Interviewer: The starting design is a 63-residue minibinder: SRAARYYRMFRELYDEAGREGGKAAQEEALERWIAAMRQAPKSPVSEALIRRLEDMLRELRRQ

Its target is a DUF1573 domain-containing protein from Bacteroidota: MKKIFTLLVVFGLAITSATAQETSKKAKKAKTTVAKVNGAGMVFDSETIDYGTIAHNSDGKREFVFTNNGNAPLIITNAQGSCGCTVPSSPKEPIMPGAKGVIGVKYATDRVGAFTKTVTITSNATGQPTKILTIKGNVLPDEVKS

Backbone model:
């Protein structure tokens, strides 16, 4: 029986005999994402962060993770909270096609009670010059010691 | 380097643009990339990338 696997590797490039072929190992090098958006893209893993029920003065920092699913650099020009209690941060450098970035947010957890606040992102993302992200949760009061 | 890695990524997108819409699509993409990079704050990385993209555009226009 001849080398069917040699034929297979030749046939699928991943199935051909490996030594004589450059073996489409370049398939991994071609993993630069196929653009889903013509221009800069911005797609978030989640557009809402629920802090849940958290202690008074607990850590208010959370992160929104996004990917540039476009074929041009993403430039974020502004990030603004709906109140002074919600302080965002955004990358200053371009987010290259296929790369991830992070929008940081810090909520003022010295404010007791339920909250729902937003962050507005301004960018060159195609079709979404503004993007609204949401944070929500509930800050418990301190317990009274008896 | 980061600049070199990003340049290789743009090169792959450039080749894809050529397959989809030829030289005109490649020129349009390069112009868009350069314009976007110029909106970013200046850094050694962004400046190096812009120079390389401008070189690609000059080379394309020579063909």

How does the binder sit?

Designer: All structures and binding effects here come from computation rather than measurement. The binder lays two helices against a site made mostly of loops. On helix 1, Arg2 forms a salt bridge with target Glu93, while Tyr6, Met9 and Phe10 gather around target Met96. Phe10 also meets target Pro73, and Leu13 meets target Pro97.

On helix 2, Arg32 lies against target Ala72, and Trp33 hydrogen-bonds to the backbone of target Asn71. Binder Trp33, Ala36 and Met37 surround target Pro73, and Ala40, in the following loop, touches target Ile75.

Interviewer: What does the replacement Y6L do?

Designer: It brings a large predicted gain and becomes the running best. Tyrosine touches target Met96, whereas leucine reaches both Met96 and Pro94. A compact aliphatic side chain probably fits this nonpolar patch better than a ring tipped with a hydroxyl.

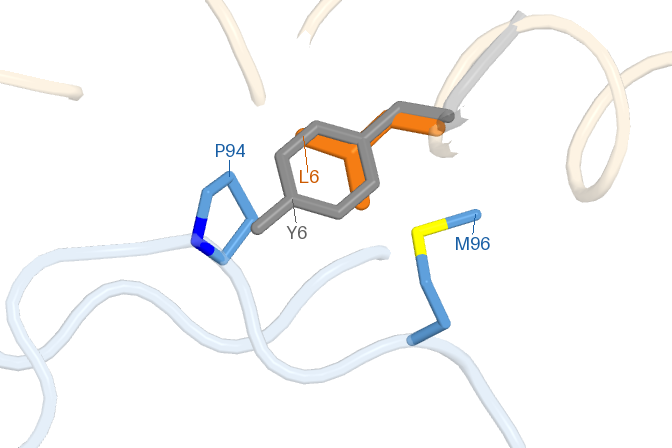
Y6L is shown with the old side chain in gray, the new one in orange, and target Pro94 and Met96 in blue. Only one of the repeated predictions is pictured each time, with dashes for its possible hydrogen bonds; the description keeps to bonds found in a majority of the models.

Interviewer: With Leu6 carried forward, what about E12A?

Designer: The mutant shows a large predicted loss. Neither glutamate nor alanine at this helix 1 position keeps a consistent contact with the target, so the contacts don't explain it.

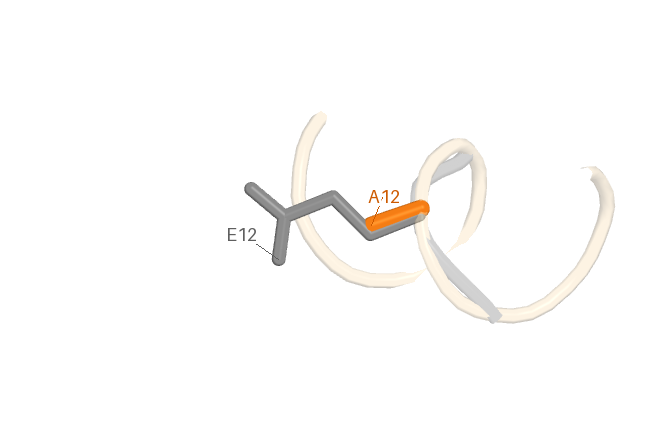
E12A is shown with no target residue near enough to draw.

Interviewer: And R32M, on helix 2?

Designer: It is predicted to impair binding greatly. In the running best, Arg32 hydrogen-bonds to both the backbone and side chain of target Asn71. Methionine still rests against target Asn71 and Ala72 but cannot donate those bonds, which likely accounts for the loss.

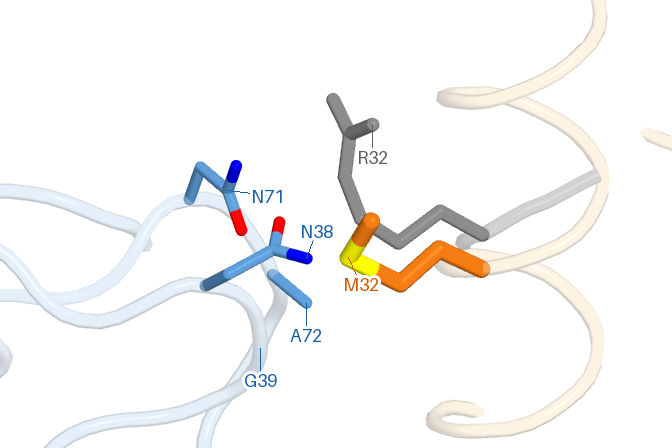
R32M appears beside target Asn38, Gly39, Asn71 and Ala72.

Interviewer: How does L6R fare?

Designer: It gives a predicted loss. Arginine keeps target Met96 and forms a salt bridge with Glu93, but gives up Pro94. Binder Arg2 and Arg5 lose their own contacts with Glu93, so the new bridge seems only to replace existing interactions. Binder Arg32 also loses its bond to the target backbone.

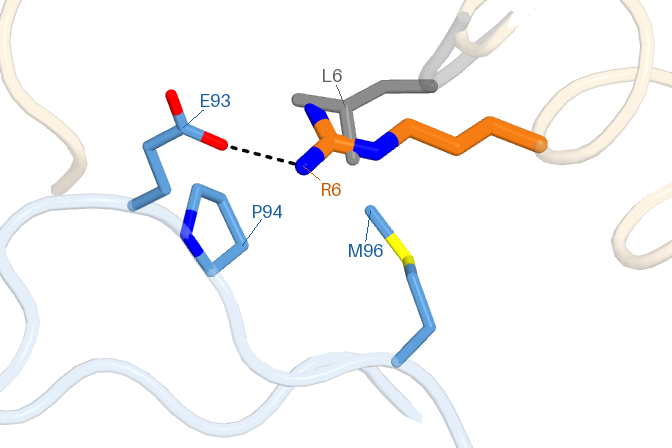
L6R appears with target Glu93, Pro94 and Met96.

Interviewer: What happens with Q39N, at the end of helix 2?

Designer: Binding is predicted to weaken. Glutamine only grazes target Ile75, Thr77 and Asn124. The shorter asparagine settles against Asn124, but the binder shifts, and its Met9 and Phe10 leave target Met96. That nonpolar loss may outweigh the new hydrogen bonds from binder Arg2 to the target backbone.

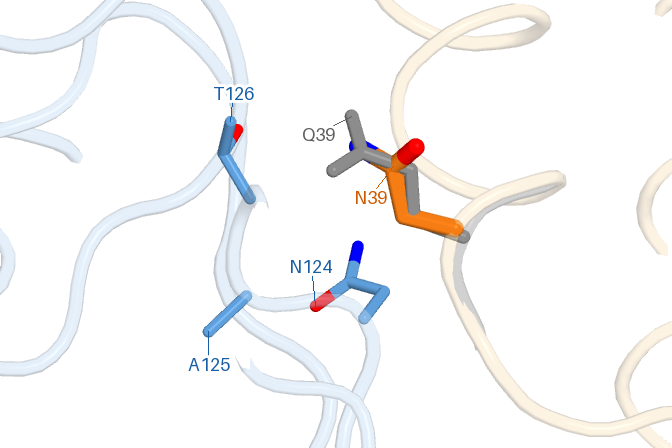
Q39N is shown near target Asn124, Ala125 and Thr126.

Interviewer: What about L6Q?

Designer: A large predicted loss follows. Glutamine retains target Met96 but not Pro94, and the binder loses both the Arg5 salt bridge and the Arg32 bond to the target backbone. A polar amide appears poorly suited to this patch.

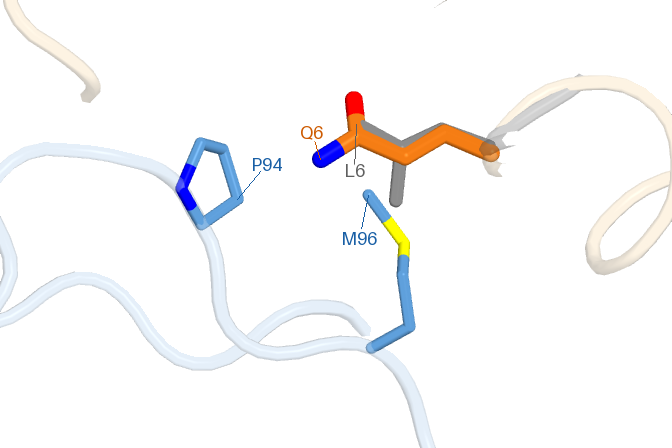
L6Q is shown with target Pro94 and Met96.

Interviewer: How does R32K compare with the running best?

Designer: It is predicted to impair binding severely. The mutant cannot be placed reliably on the target, so its contacts are unknown. Lysine keeps the charge, which suggests that arginine's reach and multiple hydrogen-bond donors matter at target Asn71.

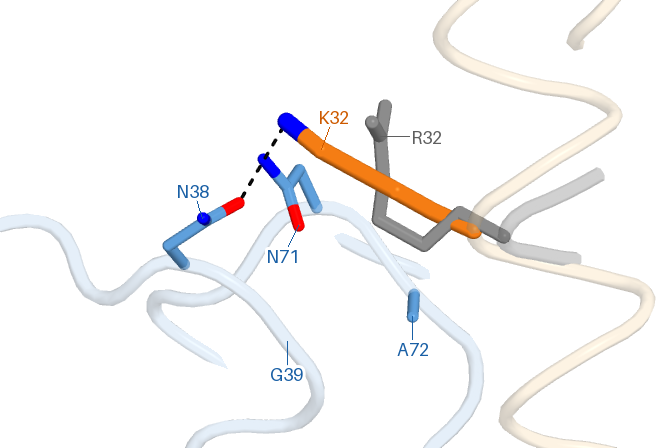
R32K appears with target Asn38, Gly39, Asn71 and Ala72.

Interviewer: And A36V?

Designer: That is a predicted loss. Alanine on helix 2 sits against target Pro73, while valine meets Ile75 and Asn124 in a shifted pose, again without the Arg5 bridge or Arg32's bond to the target backbone. The space over Pro73 may be too tight for a branched side chain.

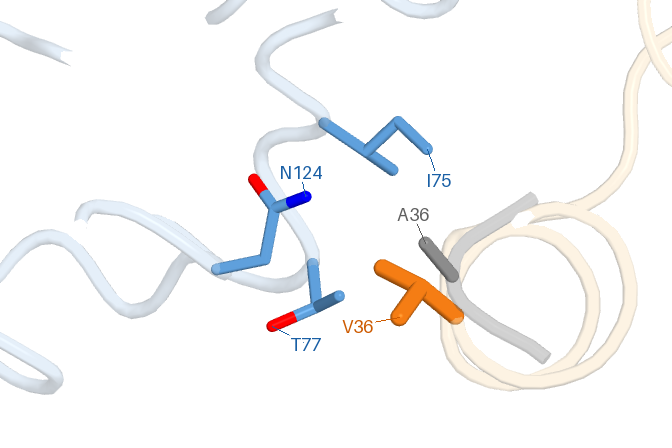
A36V is shown beside target Ile75, Thr77 and Asn124.

Interviewer: What does Q39K do?

Designer: It produces a large predicted loss. No dependable bound arrangement emerges, and glutamine's faint contacts with target Ile75, Thr77 and Asn124 offer little explanation.

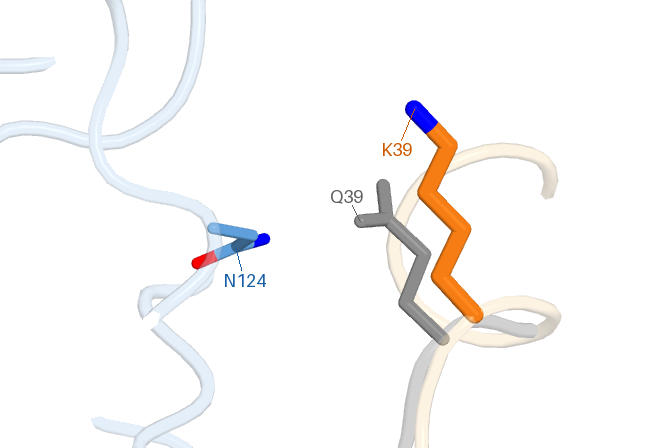
Q39K is overlaid on the earlier design's pose, near target Asn124.

Interviewer: Back on helix 1, what about M9W?

Designer: This replacement is predicted to impair binding. Tryptophan keeps methionine's contact with target Met96 and adds Ala99. The contacts don't reveal the cost, but touching more of the target is evidently no guarantee of a gain.

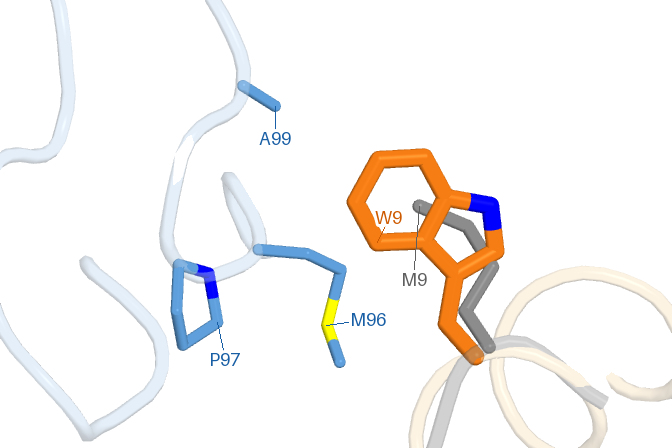
M9W appears with target Met96, Pro97 and Ala99.

Interviewer: How does R32Q turn out?

Designer: The predicted loss is large. Glutamine holds no lasting target contact, the binder moves, and its Trp33 also loses its hydrogen bond to target Asn71. Although glutamine can donate hydrogen bonds, it may be too short to stand in for arginine.

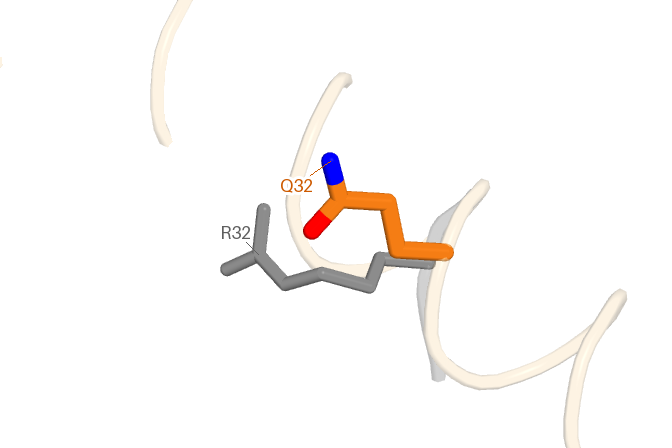
R32Q is shown with no target residue within drawing distance.

Interviewer: And M37D, also on helix 2?

Designer: Predicted binding falls sharply. Methionine lies against target Pro73 and Pro94, while the mutant has no trustworthy placement. A short, charged aspartate would presumably cover those rings poorly and be costly to bury.

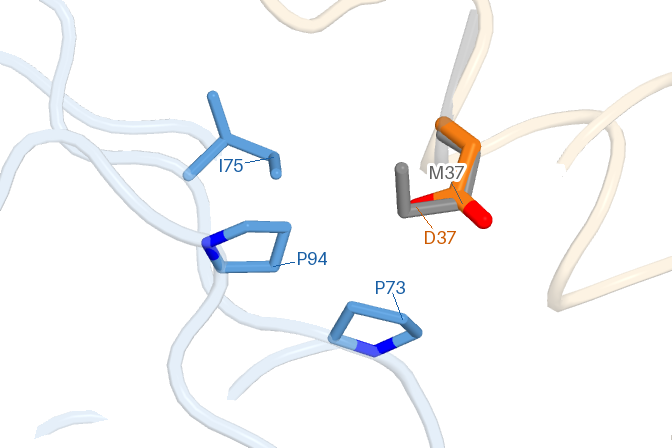
M37D is overlaid on the earlier design's pose, with target Pro73, Ile75 and Pro94.

Interviewer: What happens with L13W?

Designer: It leads to a large predicted loss. This helix 1 position trades target Pro97 for Asn71. Binder Trp33 gains contacts, but Phe10 loses target Pro73 and Met96, and the Arg5 bridge goes. The bulky ring may disrupt how its neighbours fit.

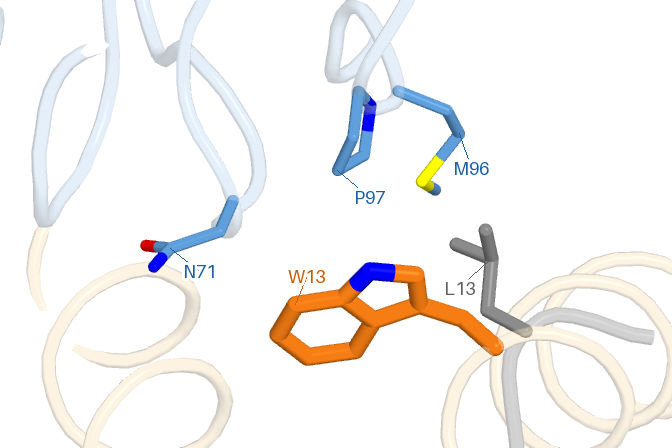
L13W appears beside target Asn71, Met96 and Pro97.

Interviewer: What happens with L13V?

Designer: It is predicted to improve binding, and joins Leu6 in the running best. Valine also trades target Pro97 for Asn71, but here the binder repositions, and its Arg32 hydrogen-bonds to target Asn38 and touches Gly39. The smaller side chain may permit this seating, which seems to outweigh losing the Arg2 and Arg5 contacts with target Glu93 and Phe10's with target Pro73.

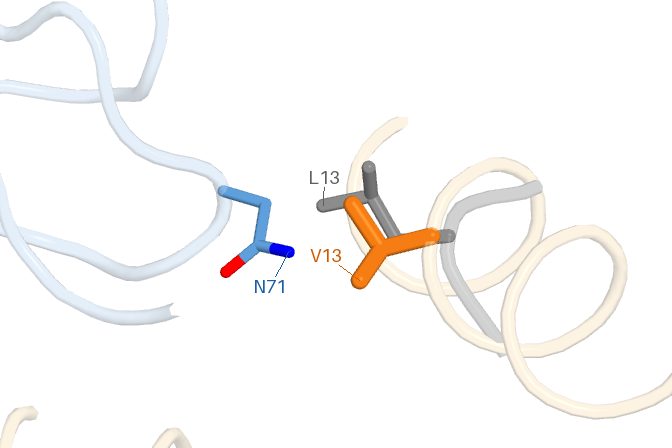
L13V is shown with target Asn71.

Interviewer: From that design, what does V13T do?

Designer: The result is a predicted loss. Both side chains touch target Asn71 and have similar shapes, so the cost plausibly comes from exchanging a methyl for a hydroxyl that is harder to take out of water.

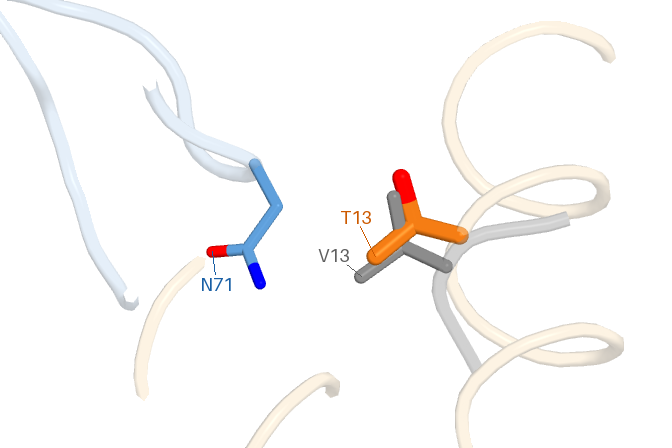
V13T is shown with target Asn71.

Interviewer: How does Q39K fare on this background?

Designer: Predicted binding is essentially unchanged, so Gln39 stays. Both residues lie against target Ile75, probably through their carbon stems. The same replacement gives a large predicted loss with Leu13 present, so tolerance here seems to depend on the pose.

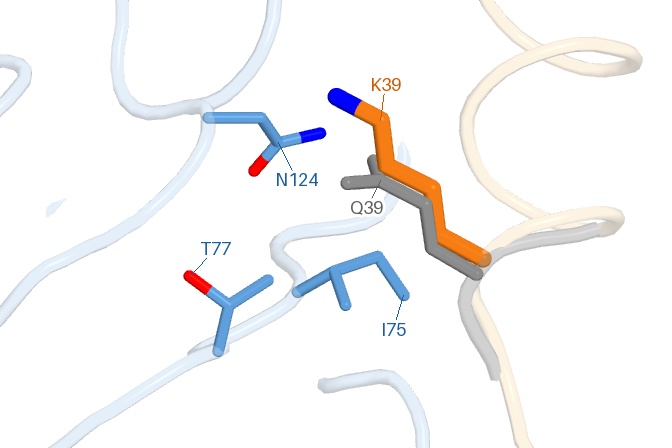
Q39K appears with target Ile75, Thr77 and Asn124.

Interviewer: And L6M?

Designer: The prediction is about level, and Leu6 is kept. Either side chain touches target Met96, consistent with this position preferring a medium-sized nonpolar residue.

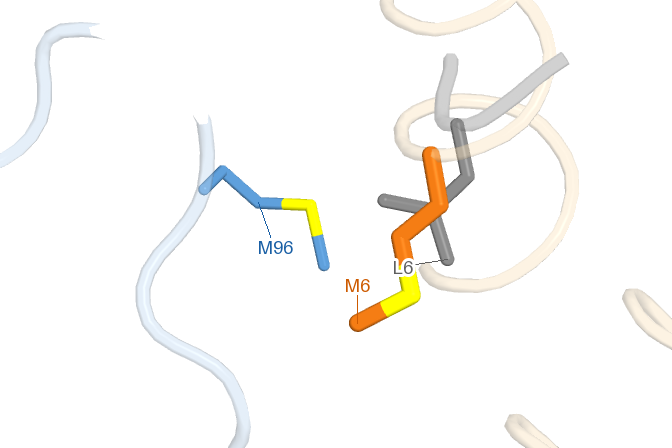
L6M is shown beside target Met96.

Interviewer: Which design comes out best overall?

Designer: Y6L+L13V, with a large predicted gain over the start and a confidently modelled interface. Its sequence is: SRAARLYRMFREVYDEAGREGGKAAQEEALERWIAAMRQAPKSPVSEALIRRLEDMLRELRRQ

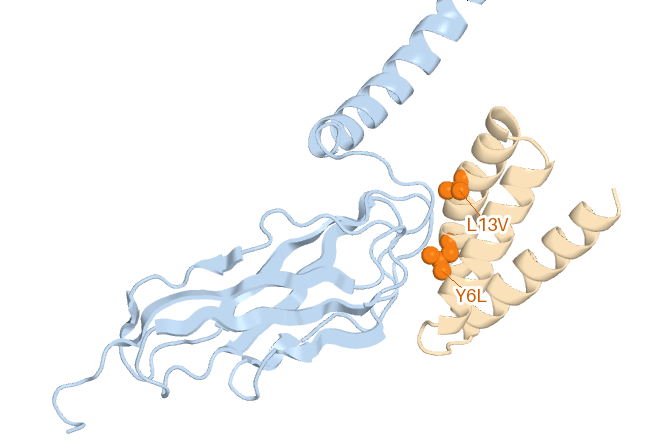
The whole final complex shows the target in pale blue and the binder in pale orange, with the Y6L+L13V side chains as orange spheres.

Interviewer: So what does this target want from a binder?

Designer: The predictions favor modestly sized nonpolar side chains over target Pro73, Pro94 and Met96, with hydrogen bonds alongside. On binder helix 1, that means leucine or methionine at position 6, methionine over tryptophan at 9, and valine at 13.

On helix 2, they favor arginine at 32, which bonds to target Asn71 or Asn38 depending on the pose, a small alanine at 36, and methionine at 37 across the prolines. Binder Trp33 bonds to the target's Asn71 backbone and spans the nonpolar patch, though no mutant tests it. Glutamine is the safer choice at 39, where lysine is tolerated only in the later pose.

They argue against polar or charged residues at 6, aspartate at 37, threonine at 13, and extra bulk at 9, 13 or 36. They also disfavor swapping Arg32 for methionine, glutamine or even lysine, and trimming Glu12 to alanine, despite its lack of a lasting target contact.